# Shaping a minibinder against the phosphatase SixA

SixA is a phosphohistidine phosphatase, here from an unclassified gammaproteobacterium. Its binding site combined an arginine-rich pocket, a basic loop and an aromatic patch beside a glycine-rich stretch.

The target sequence: MKTLYLLRHAKSSRDDPKLRDFERPLAKRGLDDAPVMAGRFIDRDSSVACIISSPANRAKTTAKIFATNIGYPVDEITSNPELYFAGTGMFLKAASLVDDYYDSAMLVGHNPAITEFANMMANVEIDNVPTCGLVEMNIPIDSWSEVSTGVATLVEFDYPKKK

The starting binder, a helical protein of 73 residues: QMNLTAADARLLAKQMARHLDEDDGPVKEEVMKMLEQGPSRAELMKIVEELMEKLGITEEMVMARLREAKAQQ

Structure prediction before any mutation:
Amino acid sequence: MKTLYLLRHAKSSRDDPKLRDFERPLAKRGLDDAPVMAGRFIDRDSSVACIISSPANRAKTTAKIFATNIGYPVDEITSNPELYFAGTGMFLKAASLVDDYYDSAMLVGHNPAITEFANMMANVEIDNVPTCGLVEMNIPIDSWSEVSTGVATLVEFDYPKKK
Amino acid sequence: QMNLTAADARLLAKQMARHLDEDDGPVKEEVMKMLEQGPSRAELMKIVEELMEKLGITEEMVMARLREAKAQQ
């Protein structure tokens, strides 16, 4: 059994129109939401052994805030450039390459790939994973190299405005 | 520098527009509307180049995404 988390980056800012999309920082709401979502993660007794993030500033910053608040070493977050401007195939590839030492992994990335990949993995119909939305899935596999679509079970779908 | 067919440029422009966040909604909506208007290859290439600049991504990254999208058809 492997556990896969998908985390969409928190709300980003467009306050500086000169920045390229890759460089956009988190907005105030995003900076506020990320610690809250990490707190809910801990409150559910969740844990994650491996965090992999898109290198885009908004994704990387979200991953760092999340890691800090759950006690995950920030310097152990790995970067995967293929998760920026990715389709579902790159998310599947990233999951398949996780070291089998880890029983859980988190991929921090962008829409539409986050929403589409969650739906493909768990065979569900989530309309949209909002910014800072977290999807938890259980996958009945022994090795990450066995990961395939349609075999996951959706365990939790959480997001900042969820009540 | 990229030599794309009209079909490939259209597919790429759509995928790039879908990558934009909800906060970029007006830009995203405008691009999707332009794609519905049957733009020429030259117009499609201009859209692609403008989105590459806005997204801050390289030709290499764009071509990799295009290959992935075509493999899923």
């Amino acid at each position: 059994m492997k556990t896969l988390y998908l985390l969409r980056h928190a709300k980003s800012s467009r306050d500086d129109p000169k920045l390229r999309d890759f460089e956009r920082p988190l907005a105030k709401r995003g900076l506020d939401d990320a610690p809250v979502m990490a707190g809910r993660f801990i409150d559910r007794d969740s844990s994650v052994a491996c965090i992999i993030s898109s290198p885009a500033n908004r994704a990387k910053t979200t991953a760092k805030i999340f890691a800090t608040n759950i006690g995950y070493p920030v310097d152990e977050i790995t970067s995967n450039p293929e998760l920026y401007f990715a389709g579902t195939g790159m998310f599947l590839k990233a999951a398949s390459l996780v070291d089998d030492y880890y029983d859980s992994a988190m991929l921090v990335g962008h829409n539409p790939a986050i929403t589409e990949f969650a739906n493909m993995m768990a065979n569900v119909e989530i309309d949209n994973v909002p910014t800072c939305g977290l999807v938890e899935m259980n996958i009945p596999i022994d090795s990450w190299s066995e990961v395939s679509t349609g075999v996951a079970t959706l365990v939790e779908f959480d997001y900042p405005k969820k009540k | 520098q990229m030599n794309l067919t009209a079909a490939d440029a259209r597919l790429l422009a759509k995928q790039m527009a879908r990558h934009l966040d909800e906060d970029d909604g007006p830009v995203k909506e405008e691009v999707m509307k332009m794609l519905e208007q049957g733009p020429s290859r030259a117009e499609l290439m201009k859209i692609v180049e403008e989105l590459m600049e806005k997204l801050g991504i390289t030709e290499e990254m764009v071509m990799a995404r295009l290959r992935e999208a075509k493999a899923q058809q």

All structures and binding effects described here were computed, not measured. Each candidate was made by mutating the best design so far, the incumbent, and was compared with it.

## The aromatic patch and its rim

The first candidate, H19→F in the binder's first helix, was predicted to be beneficial and became the incumbent. Both rings nestled against the target's Y84, F85 and H110, so the less polar phenylalanine probably suited these aromatic neighbours better.

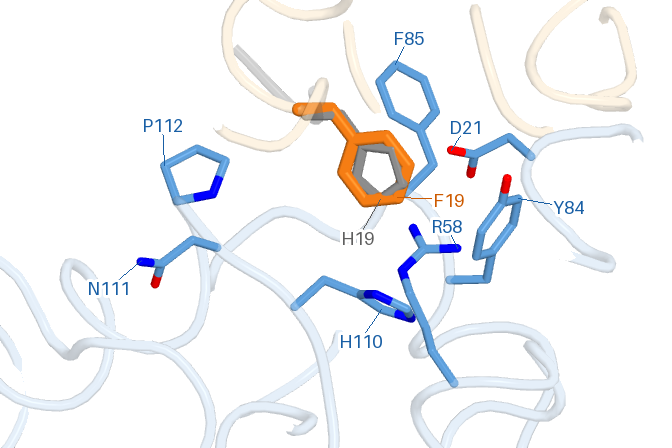
H19→F beside target Y84, F85 and H110, with the old side chain gray, the new one orange and target residues blue. Only one of the repeated predictions is pictured each time, with dashes for its possible hydrogen bonds; the text goes by what most predictions agree on, which may be fewer bonds.

With R65→Y in helix 4, the modelled interface improved again, and the mutation was kept. Tyrosine retained arginine's contacts with target F85 and G87 and added A86. That broader coverage may have offset binder E68's lost hydrogen bonds to the target backbone at G87 and G89.

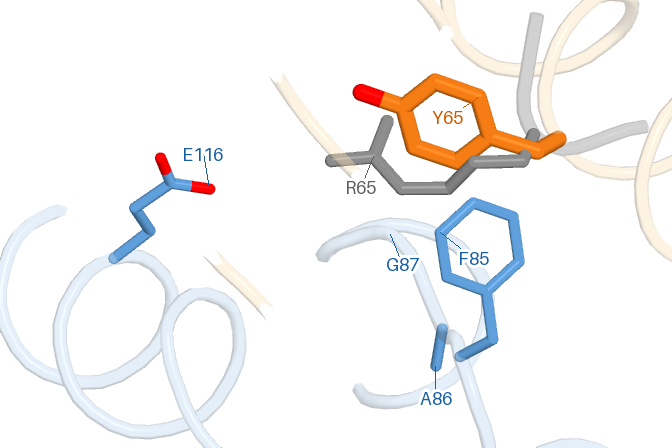
R65→Y near target F85, A86 and G87.

Pairing R18→Q with G25→A was predicted to be neutral, leaving the incumbent in place. Glutamine still touched target P112 but gave up the salt bridge to E116, which suggested that the bridge was dispensable. Neither residue at binder position 25 made lasting target contact.

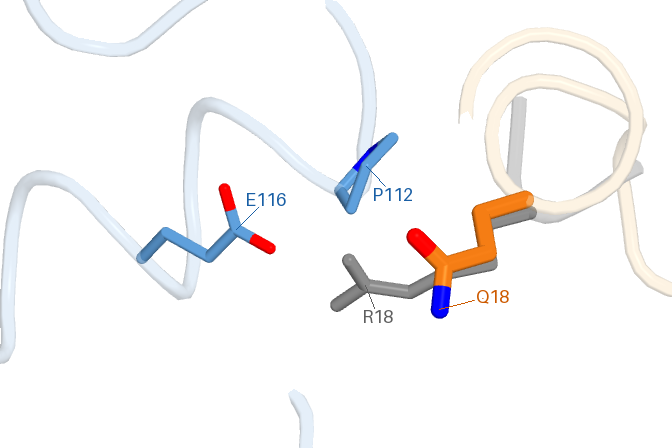
R18→Q with target P112 and E116.

## Leucines and their neighbours

The combination of L55→H and E68→L underperformed badly in silico. Binder L55, in helix 3, had rested against target D21, its backbone hydrogen-bonded to Y84, while binder E68 had lain against G89 and M90. The candidate could not be docked reliably, and neither mutation could be blamed individually.

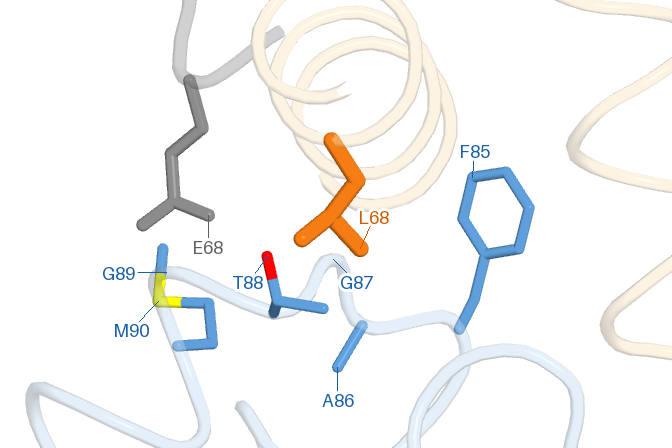
E68→L, overlaid on the earlier design's pose, along target F85 to M90.

On its own, L55→Y was predicted to be strongly deleterious. Again no dependable binding mode emerged. The space beside target D21 and Y84 may have fitted leucine better than a bulky ring.

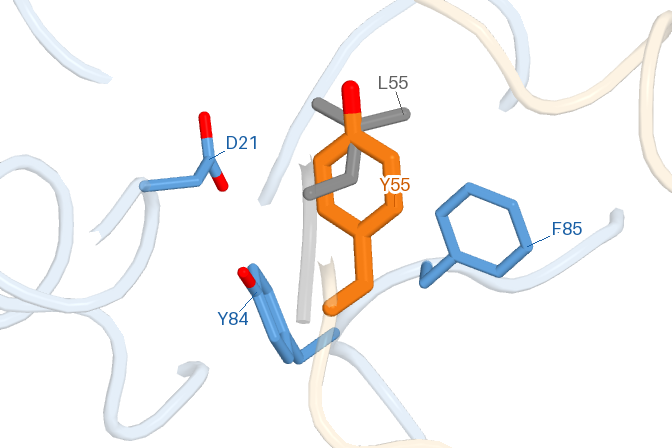
L55→Y near target D21, Y84 and F85.

The modelled interface deteriorated sharply with L12→F in helix 1. Leucine had leaned on target F85, but the mutant's placement was uncertain. Crowding was a possible cause, and an aromatic neighbour evidently did not guarantee that another ring would help.

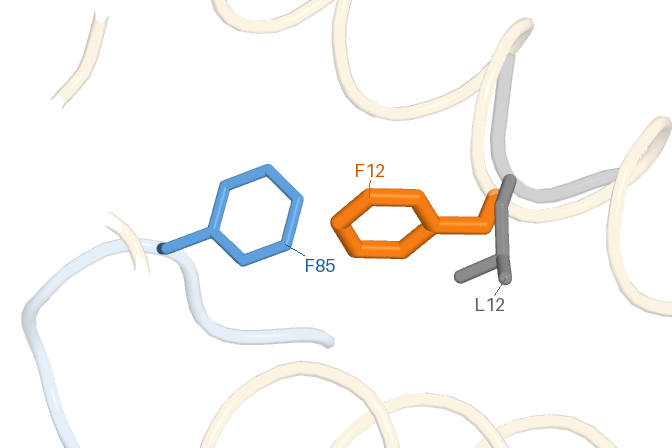
L12→F beside target F85.

## The basic loop

A candidate carrying the loop mutations D23→I and I57→L underperformed in silico. Aspartate had formed salt bridges with target K11 and R24 and a hydrogen bond with S12, whereas isoleucine merely lay against K11 and R14. L57 added target Y84 to the existing F85 contact, so the lost charge seemed the likelier problem.

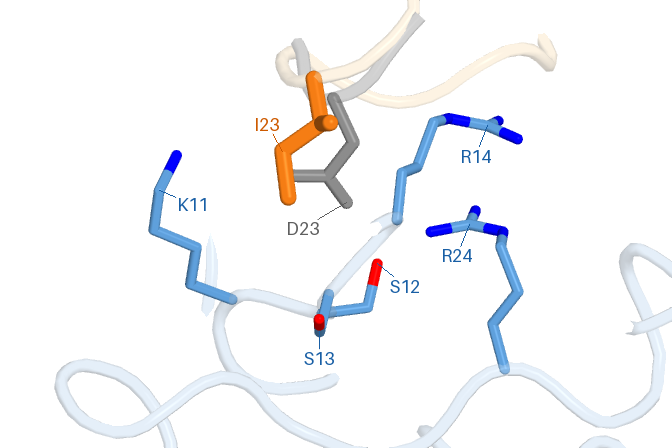
D23→I beside target K11, S12, R14 and R24.

## Helix 4 and the aromatic patch

Introducing A64→R alongside the reversion Y65→R was predicted to be beneficial, and both were carried forward. Alanine had only grazed target M90. R64 reached E82 and M90 and hydrogen-bonded to the Y84 backbone. R65 gave up target A86, but binder E68 regained its hydrogen bonds to G87 and G89. Since tyrosine had earlier beaten arginine at 65, R64 plausibly drove the gain, though it was never tested alone.

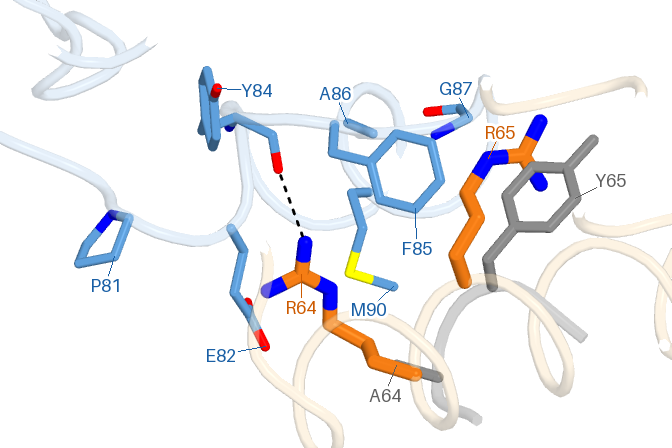
A64→R and Y65→R near target E82, Y84, F85, G87 and M90.

Next, F19→H with K54→H fell far behind the incumbent in silico. H19 touched the same target rings as phenylalanine. In helix 3, H54 removed lysine's unfavourable proximity to target R14 and made a backbone hydrogen bond with target D21. These contacts did not explain the drop, although it agreed with the earlier preference for F19.

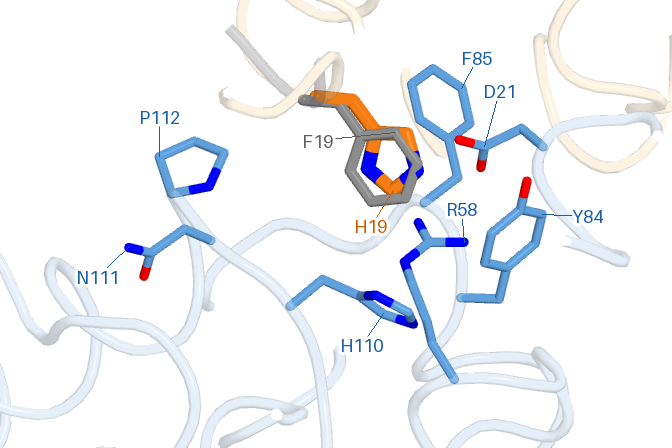
F19→H among target Y84, F85 and H110.

For R65→L, the predicted effect was severely deleterious. Arginine had stretched across target F85 and G87, while the leucine mutant found no convincing pose. Arginine and tyrosine both offer reach, a flat group and a polar tip, which leucine lacks and this surface may have needed.

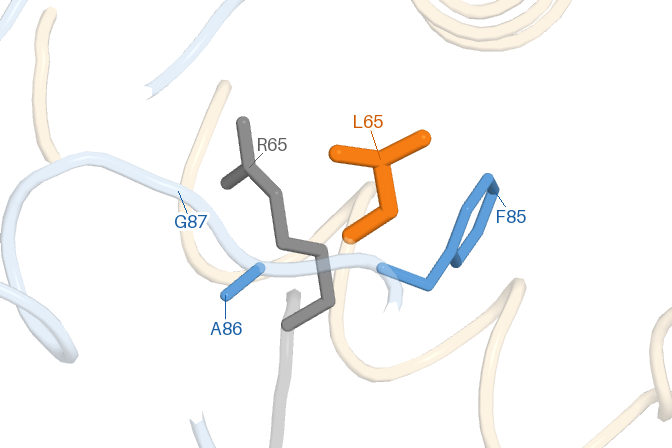
R65→L near target F85, A86 and G87.

## The acidic loop and the arginine pocket

Together, D23→E and I57→L outperformed the incumbent in silico and replaced it. Glutamate preserved the salt bridges to target K11 and R24 and reached S12, hydrogen-bonding to its backbone. L57 again added target Y84. Because L57 had also accompanied I23, the contrast pointed to the value of an acid at binder position 23.

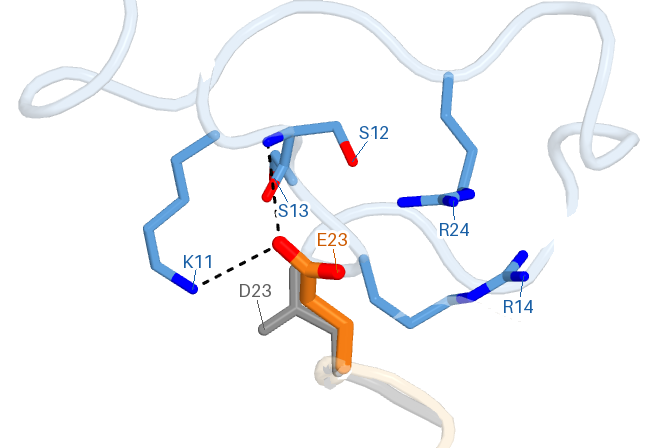
D23→E with target K11, S12 and R24.

Under D21→G and D24→M, the modelled interface deteriorated greatly. The binder's D21 had formed salt bridges with target R8, R24 and R58 and a hydrogen bond with H9, much as a phosphate might. Glycine kept none of these. M24 traded a salt bridge with target R14 for simple packing, and binder E22 and E23 also lost salt bridges. Relieving repulsion from the target's own D21 apparently could not compensate.

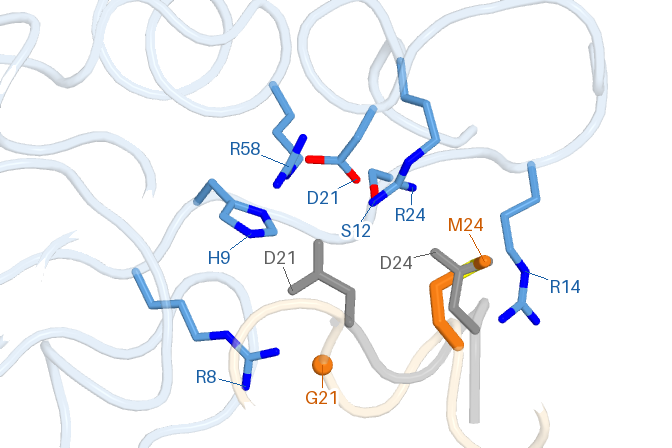
D21→G and D24→M near target R8, H9, R14, R24 and R58.

The pair E23→M and V62→I was predicted to be highly deleterious. Methionine touched target S13 and R14 but forfeited the bridges to K11 and R24, and binder D21 lost its links to H9 and R58. Position 62 in helix 4 only brushed target F85 either way, making the missing acid the stronger suspect.

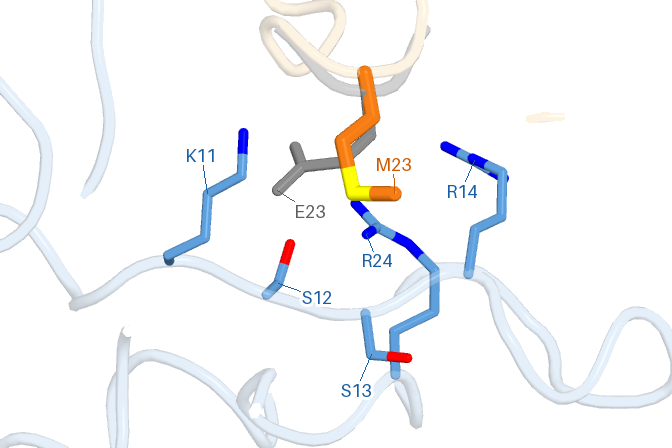
E23→M beside target K11, S13, R14 and R24.

Combining E23→W with E68→N also underperformed by a wide margin in silico. Tryptophan abandoned the same salt bridges and scarcely met target R14. The shorter N68 lost glutamate's hydrogen bonds to the target backbone at G87, G89 and M90. Either loss could have mattered.

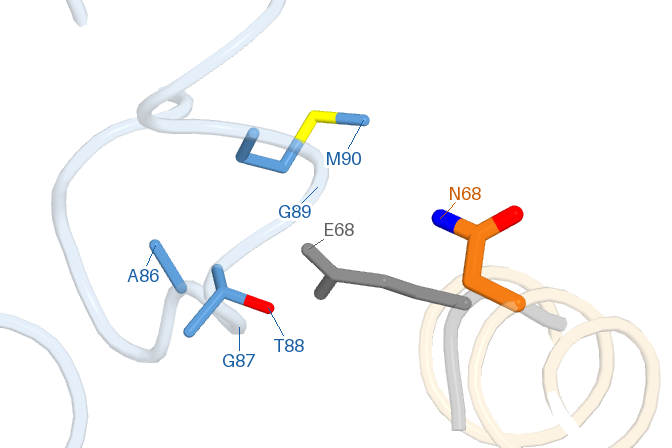
E68→N along target G87, G89 and M90.

## Helices 1 and 3

The modelled interface improved with R18→D and K54→F, and both joined the incumbent. D18 stayed against target P112 without the E116 salt bridge. F54 packed against target R14, where lysine had placed a like charge. Replacing repulsion with a ring that could interact with arginine was a plausible explanation, though neither mutation was isolated.

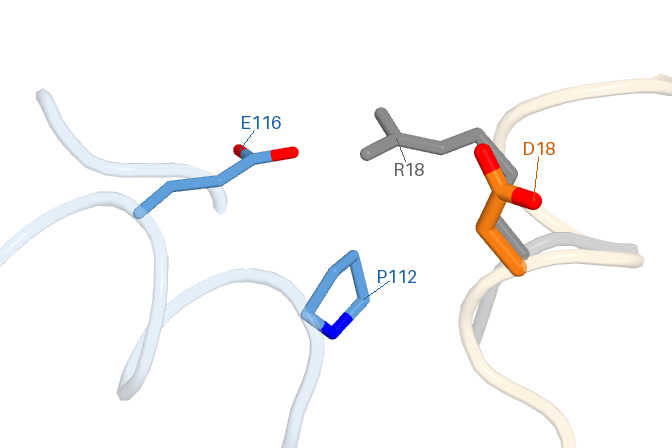
R18→D with target P112 and E116.

A candidate with F19→H and L55→F was predicted to be strongly deleterious. H19 gained a hydrogen bond to the target's N111 backbone but lost contact with Y84. F55 still touched target D21 and restored a backbone hydrogen bond to Y84. The extra bonds did not rescue it, consistent with the earlier preferences for F19 and L55.

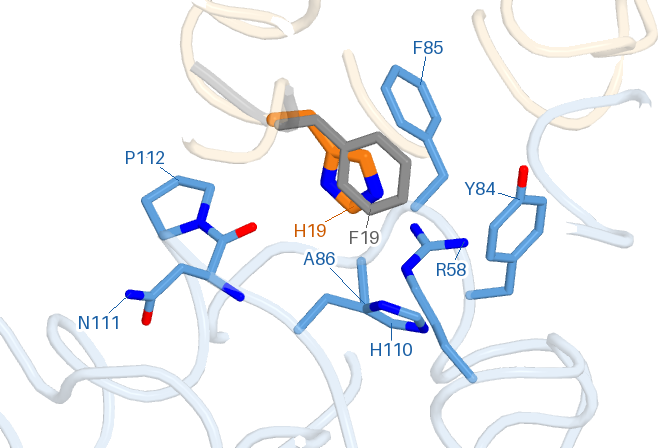
F19→H near target Y84, F85, H110 and N111.

## What SixA wants from a binder

The best design carried R18→D, H19→F, D23→E, K54→F, I57→L and A64→R. It far outperformed the starting binder in silico, with a confidently predicted interface.

Its sequence: QMNLTAADARLLAKQMADFLDEEDGPVKEEVMKMLEQGPSRAELMKIVEELMEFLGLTEEMVMRRLREAKAQQ

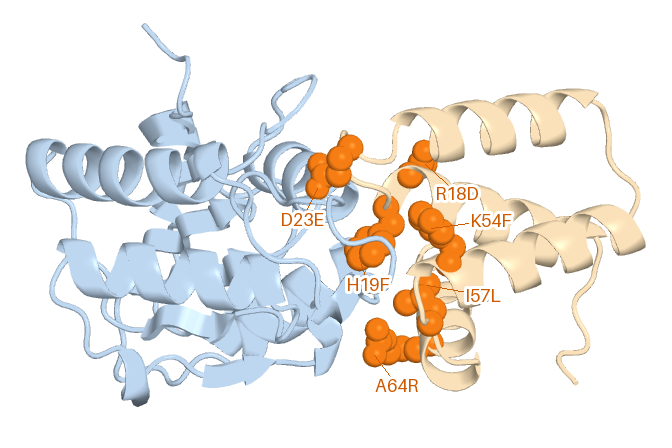
The final complex, with the target pale blue, the binder pale orange and side chains that differ from the start as orange spheres.

The predictions favored an acidic binder loop at positions 21 to 24, with aspartate at 21 facing target R8, R24 and R58, and glutamate at 23 beside S12 and R24. Every candidate that removed an acid here fared worse, although each carried two mutations.

Around target Y84 and F85, they favored phenylalanine at binder position 19, supported by M16 and L57. Phenylalanine at 54, facing target R14, belonged to a winning pair. Along target E82 to M90, the models preferred long side chains with polar tips: R64, arginine or tyrosine at 65, and E68 to engage the backbone.

The predictions argued against rings replacing binder L12 or L55, histidine at 19, leucine at 65, and hydrophobic residues in place of the loop's acids.